# Mutating a minibinder against an Algoriphagus DUF4174 protein

The target was a DUF4174 domain-containing protein from Algoriphagus.

Target sequence: MKAFVLLIYLFIMVPDPAKTIEDYKWEKRIVITNFDNEKLDAFLEGKERSIEERKLLFVEFEHDEYIRNTLQDEIDPAGFLETVTQKSPTAEWVLIGLDGGVKASGKRKDFSLDAIFHLIDQMPMRQSEIDHPNSL

Starting binder sequence: MTERERELAKLREPLRLFARYLIDRGPREDAELAARFFRFPSAEEFLEALSEEDRERFKRLFEAFFAAYN

Predicted structure:
Amino acid sequence: MKAFVLLIYLFIMVPDPAKTIEDYKWEKRIVITNFDNEKLDAFLEGKERSIEERKLLFVEFEHDEYIRNTLQDEIDPAGFLETVTQKSPTAEWVLIGLDGGVKASGKRKDFSLDAIFHLIDQMPMRQSEIDHPNSL
Amino acid sequence: MTERERELAKLREPLRLFARYLIDRGPREDAELAARFFRFPSAEEFLEALSEEDRERFKRLFEAFFAAYN
Repeated sequence: MKAFVLLIYLFIMVPDPAKTIEDYKWEKRIVITNFDNEKLDAFLEGKERSIEERKLLFVEFEHDEYIRNTLQDEIDPAGFLETVTQKSPTAEWVLIGLDGGVKASGKRKDFSLDAIFHLIDQMPMRQSEIDHPNSL
Repeated sequence: MTERERELAKLREPLRLFARYLIDRGPREDAELAARFFRFPSAEEFLEALSEEDRERFKRLFEAFFAAYN
């Protein structure tokens, strides 16, 4: 194999840049949390199917520190955190729709995954997903 | 497939669901426009086949659809 062809192959193998909110547009709804003393896992346990069905990605911060995301993707955390903190000084979570727009936000006290599911289920795009599941 | 082509392919599913919404719930002229989506192998070819007026109208409808839950 010629060295030039090998060099082209190596460039093709370069990993994609870290993802931002824009990269998830039209693919995932996003919940971003930034709680003080509470881990997200407790809220997600037992709801994996409901999360998957609604195309939800969770991005977890704690005290402004990025912890993880539920797809284990390489992300650029700054824009995700900024979306929560710019919403209001007291916001601790946001819901971002498929269009990249903030659809809901609040404090930890107001955070309910079931309430988020209910809100998503009222969206016209979600109703179309239910009525027309992905086909091949 | 290039990265650009992969990114453009991401719009196929949201546009399919939007077209179905217009067929199911939209006024007749919107439903007729949306039905044309299914005659093309890609979202890009569908959009390119539309007149400038119809393409602009389809895009405005799509944007309003996602803003519906303000």

All structures and effects on binding here are a model's predictions, presumably reasonable but not measured.

1. P14Q/D24N brought predicted affinity down from that of the starting design, the first parent. In the binder's helix 1, Pro14 had rested against target Trp26, while Asp24 hydrogen-bonded to target His132 near the like-charged Asp131. Asn would ease that repulsion, but Gln would put a polar group beside an aromatic ring. The variant could not be placed reliably, and neither mutation could be blamed alone.

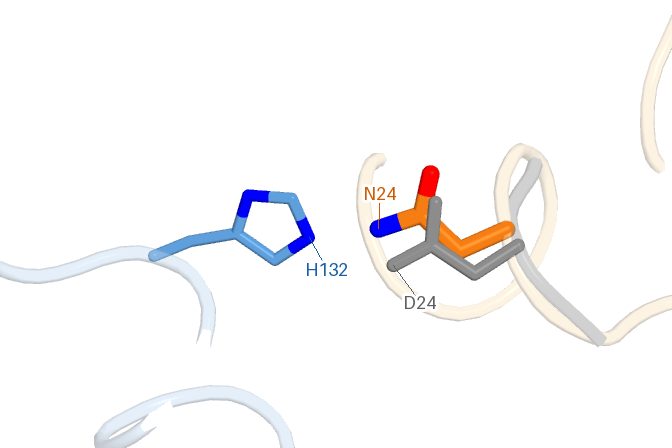
D24N near target His132, with the variant laid onto the parent's pose (old side chain gray, new one orange, target residues blue). Here and below, any dashes link polar atoms that lie close in one sampled model; the text goes by what most predictions agree on, which may be fewer bonds.

2. F66S had a predicted affinity similar to the parent's. Binder Phe66, in helix 4, had touched target Trp26, Leu98, Asp99 and Met125, and its backbone hydrogen-bonded to target Lys103. Serine could keep a backbone bond but hardly replace the ring, so these contacts did not explain the tolerance. The variant's position was uncertain, and the parent stayed.

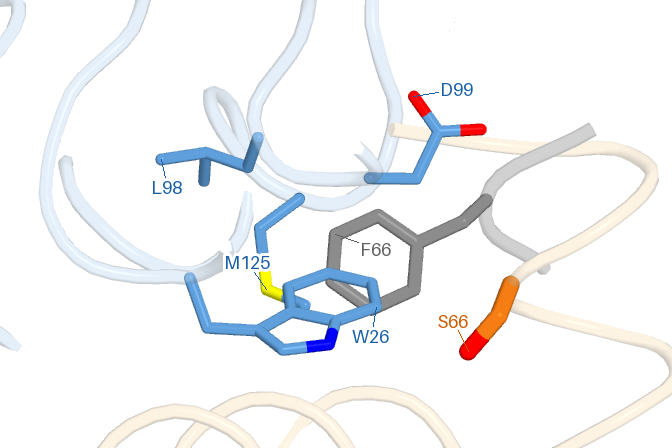
F66S with target Trp26, Leu98, Asp99 and Met125.

3. The binder bearing E13P/F66W was predicted to stick better than the parent, and replaced it. In helix 1, Glu13 had touched target Asn134, whereas Pro13 met target Trp26. Binder Trp66 kept target Trp26 and Asp99 but lost Leu98, Met125 and the bond to Lys103. The whole binder shifted: its Arg16, Leu17 and Tyr21 gained contacts with target Leu136, Trp26 and Ser128, respectively, while its Leu11 left Trp26 and its Lys10 and Arg16 lost hydrogen bonds to the target backbone. New nonpolar packing around Trp26 may have helped, but the two mutations could not be separated.

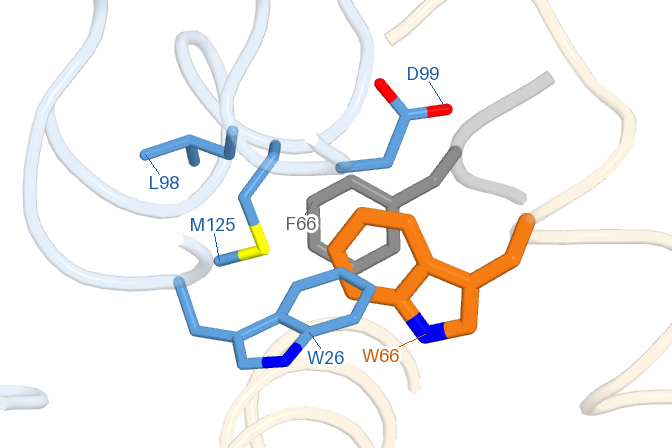
F66W with target Trp26, Leu98, Asp99 and Met125.

4. With R25K, modelled binding appeared greatly diminished. Binder Arg25, in helix 1, had hydrogen-bonded to both the backbone and side chain of target Gln127 and formed a salt bridge with target Asp131. No dependable complex emerged with lysine. Since the charge was unchanged, the site probably relied on arginine's reach and its flat guanidinium group, which can donate several hydrogen bonds at once.

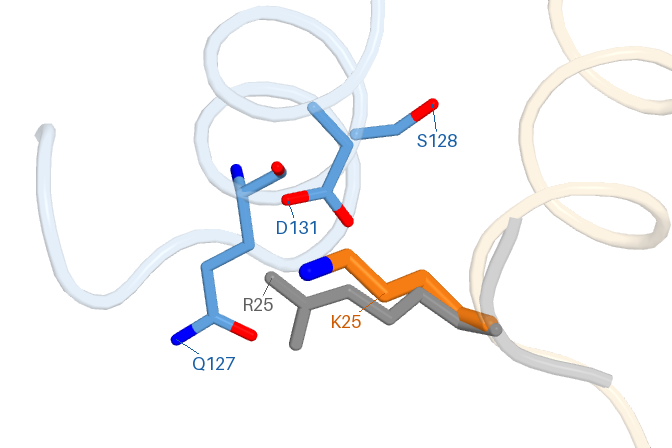
R25K laid onto the parent's pose, with target Gln127, Ser128 and Asp131.

5. R25H/F65K sent predicted affinity down and left the binding geometry unresolved. Histidine is shorter than arginine and mostly neutral, so it was unlikely to maintain the links to target Gln127 and Asp131. In helix 4, lysine brought a charge to where Phe65 had covered the target's nonpolar Pro124 and Met125. The contacts did not explain why this pair cost less than R25K alone.

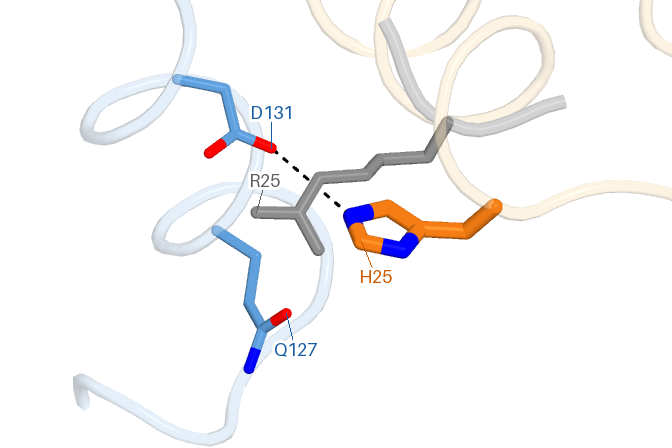
R25H with target Gln127 and Asp131.

6. For N70T, computed affinity was far lower than the parent's. Asn70, at the binder's tail, had lain against target Pro124 and hydrogen-bonded to the backbones of target Leu98 and Met125, using its own backbone for Leu98. Threonine is shorter, branches near the backbone and has no side-chain amide, so it may have missed the Met125 bond. There was no trustworthy pose to confirm this.

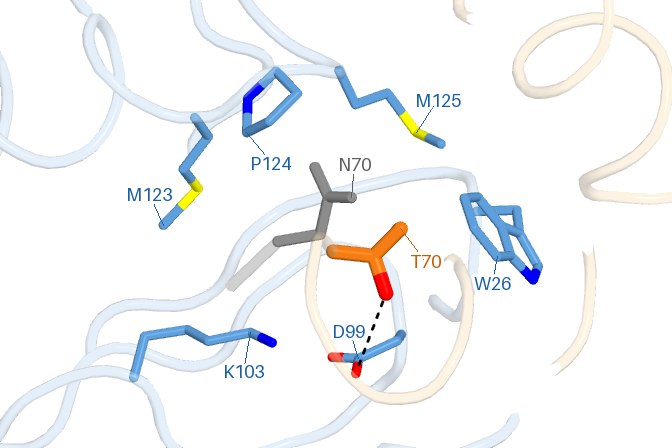
N70T with target Trp26, Asp99, Lys103, Met123, Pro124 and Met125.

7. The binder carrying R25K/W66F was expected to hold the target far less well than the parent. It gave up the Arg25 links to target Gln127 and Asp131, and restored the smaller ring where binder Trp66 had met target Trp26 and Asp99. Its placement was unclear. R25K had caused a large drop by itself, so this variant said little about Phe66 beyond its failure to compensate.

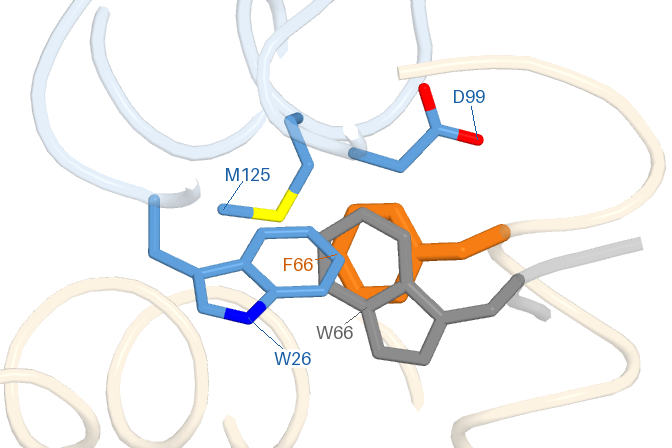
W66F with target Trp26, Asp99 and Met125.

8. In the presence of Y21N/W66K/Y69Q, predicted binding looked much weaker. Tyr21 in helix 1 had touched target Pro124 and Ser128, and Trp66 had touched target Trp26 and Asp99. Tyr69, in the binder's closing loop, had leaned on target Lys103, Leu119 and Met123 and hydrogen-bonded to the Lys103 backbone. No convincing complex remained, perhaps because swapping all three rings for polar side chains removed too much packing at once.

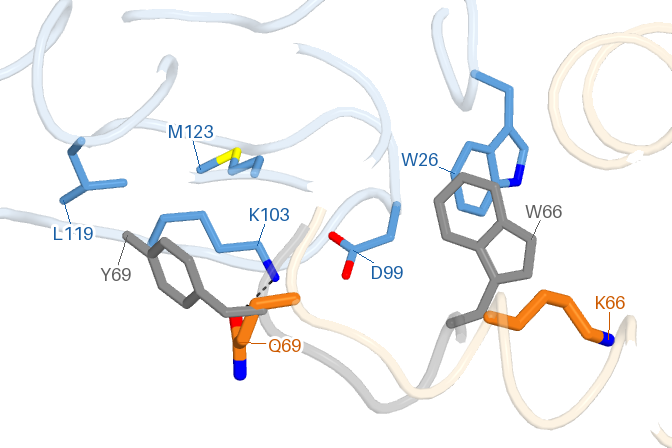
Y69Q and W66K with target Trp26, Asp99, Lys103, Leu119 and Met123.

9. L17K/Y21A pushed predicted affinity sharply down, with no reliable fit to the target. Binder Leu17 had sat against target Trp26 and Met125, a greasy setting in which a lysine charge would be costly to bury. Alanine also removed the ring that had reached target Pro124 and Ser128. Either change to helix 1 could have contributed.

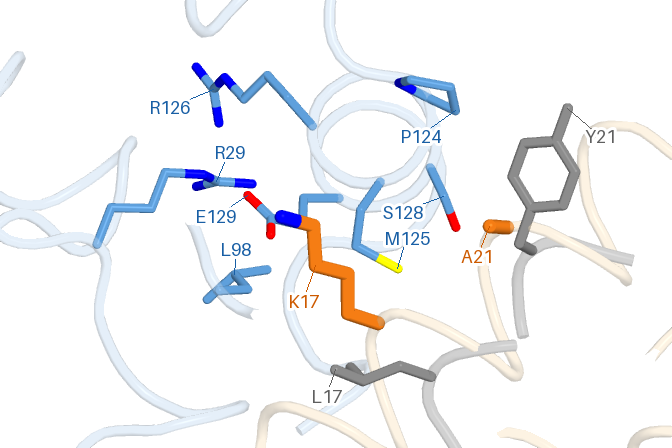
L17K and Y21A laid onto the parent's pose, with target Arg29, Leu98, Pro124, Met125, Arg126, Ser128 and Glu129.

10. L17M/R25K/F65E had far lower computed affinity than the parent and no well-defined pose. Methionine kept binder position 17 nonpolar, as seemed suitable beside target Trp26 and Met125, while glutamate put a charge where Phe65 had met target Pro124 and Met125. Because R25K alone could account for such a drop, neither of the other mutations could be judged.

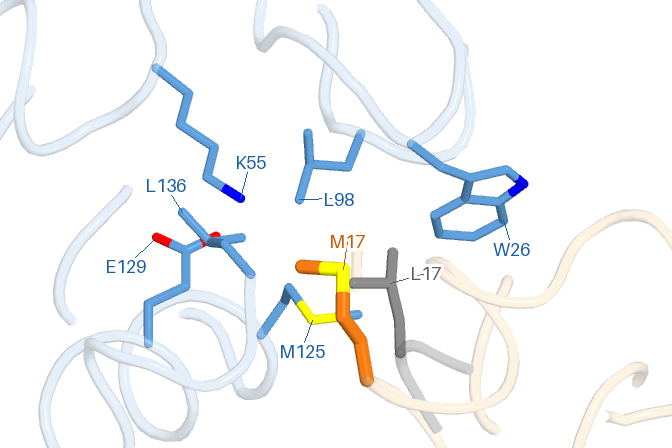
L17M with target Trp26, Lys55, Leu98, Met125, Glu129 and Leu136.

11. The binder bearing R20L/Y69F was predicted to stick far worse than the parent. Arg20 in helix 1 had only grazed target Ser128, His132 and Ser135. Phe69 retained the ring that had met target Lys103, Leu119 and Met123, but lacked the hydroxyl for bonding to the Lys103 backbone. Losing that bond or placing leucine among polar neighbours might have hurt, though the modelled complex was too uncertain to say.

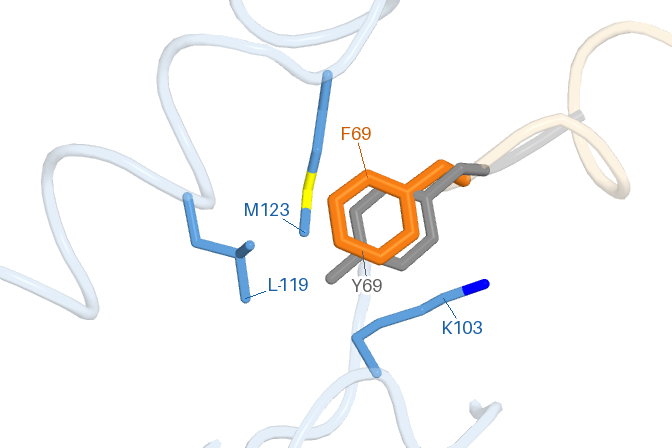
Y69F with target Lys103, Leu119 and Met123.

12. With D24T, modelled binding appeared strongly reduced. Binder Asp24 had hydrogen-bonded to target Ser128 while pressing against target Asp131. Removing one of two neighbouring negative charges might seem helpful, yet the variant found no clear seat on the target. Aspartate's shape and hydrogen bonding at this polar edge perhaps outweighed the repulsion.

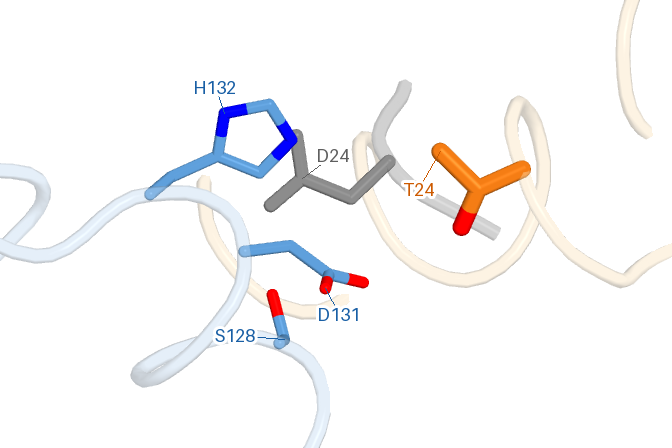
D24T with target Ser128, Asp131 and His132.

13. P13E/Y21H/Y69G moved predicted affinity up, and this variant became the parent. The restored Glu13 left target Trp26 and only brushed Lys55 and Asn134. His21 lost the packing on target Pro124 and scarcely reached Ser128, and Gly69 gave up tyrosine's hydrogen bond and most of its packing. The gains lay elsewhere: binder Leu11 returned to target Trp26, Arg16 bonded to the target His132 backbone, and the Leu17 backbone bonded to target Ser128. In exchange, binder Arg16, Leu17 and Asp24 lost their respective links to target Leu136, Trp26 and Ser128. Helix 1 may have been seated better overall, though no single mutation could take the credit.

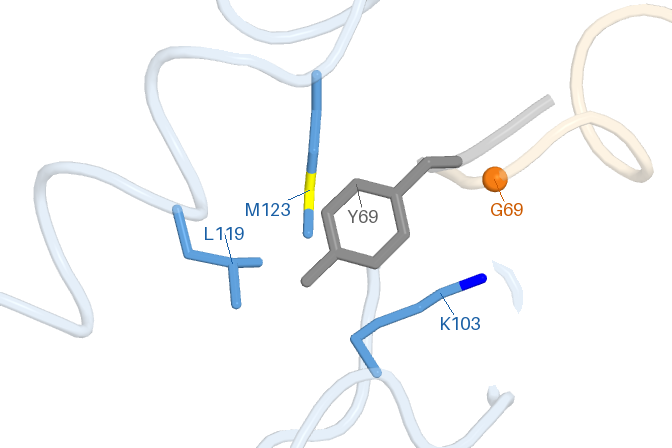
Y69G with target Lys103, Leu119 and Met123.

14. For L17S, predicted affinity was far lower than the new parent's. Binder Leu17 had nestled against target Met125, Ser128 and Glu129, and the serine variant could not be positioned with confidence. The backbone bond to Ser128 did not in principle require leucine, so the likelier cause was the loss of nonpolar bulk against this target helix.

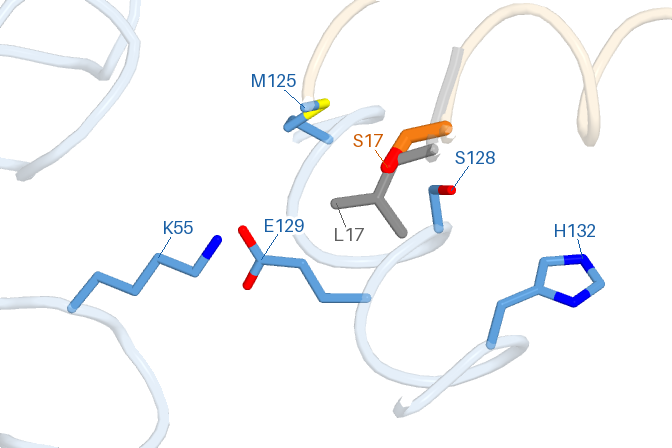
L17S with target Lys55, Met125, Ser128, Glu129 and His132.

15. The binder carrying W66F was predicted to stick far better than the parent, and was carried forward. Binder Trp66 had contacted target Trp26, Leu98, Asp99 and Met125. Phe66 kept all but Leu98 and gained a hydrogen bond from its backbone to target Lys103, although binder Asn70 lost its backbone bond to Leu98. The smaller ring perhaps let helix 4 settle more comfortably. In variant 7, the same mutation had come with R25K and on a different parent, either of which could have hidden its benefit.

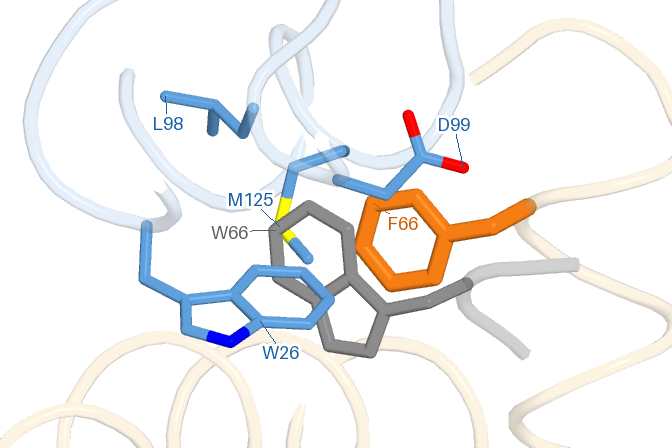
W66F with target Trp26, Leu98, Asp99 and Met125.

16. In the presence of E13Q/R16L/F66R, computed binding appeared greatly diminished, and the parent stayed. Binder Glu13 had hydrogen-bonded to target Asn134, which Arg16 also touched while bonding to the target His132 backbone. Glutamine could still make a side-chain hydrogen bond, but leucine could not. Arg66 brought a charge to where a ring had met target Trp26 and Met125, albeit near the acidic Asp99. With no credible pose, the contributions could not be untangled.

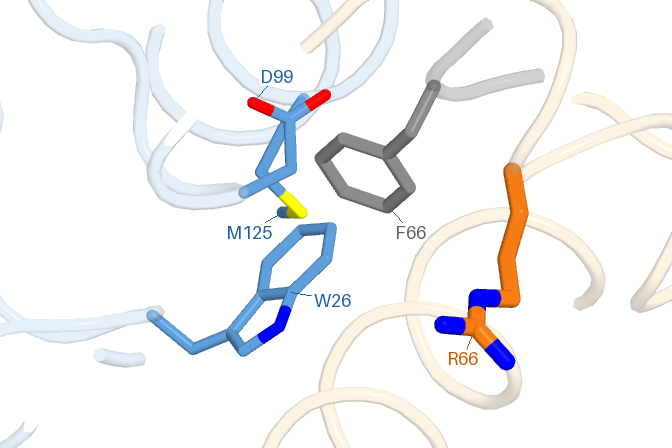
F66R with target Trp26, Asp99 and Met125.

The best design overall was variant 15: MTERERELAKLREPLRLFARHLIDRGPREDAELAARFFRFPSAEEFLEALSEEDRERFKRLFEAFFAAGN

With positions 13 and 66 back at their original residues, it differed from the start only by Y21H/Y69G. It was predicted to bind far better than the start, and its interface was modelled with confidence.

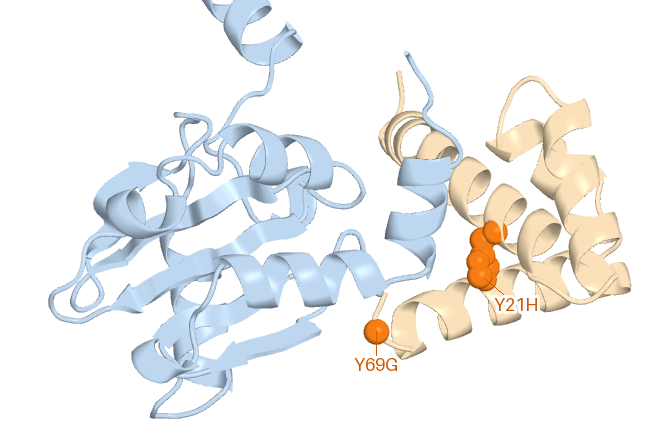
The final complex, with the target pale blue, the binder pale orange and the side chains that differ from the start as orange spheres.

The predictions favored a binder that covered the target's Trp26 and Pro124/Met125 with nonpolar side chains. Binder Leu11, Pro14, Phe62 and Phe66 gathered around Trp26, while Leu17, Phe65 and Phe66 met Met125. Position 17 appeared to need nonpolar bulk. At 66, phenylalanine was much preferred to tryptophan in the final setting, although serine had been tolerated at the start. His21 and Gly69 together were favored over two tyrosines despite touching the target less.

Around that core, the favored design kept hydrogen bonds from binder Lys10 to target Asp23, Glu13 to Asn134, Arg16 and Asp24 to His132, and Asn70 to Met125. The predictions also favored keeping binder Arg25, on the evidence of an earlier pose. The clearest things to avoid were serine at 17, threonine at 24 or 70, and lysine at 25, each of which sharply lowered predicted binding on its own. Charges at 17, 65 or 66 also looked unfavorable, though they were only tried alongside other mutations.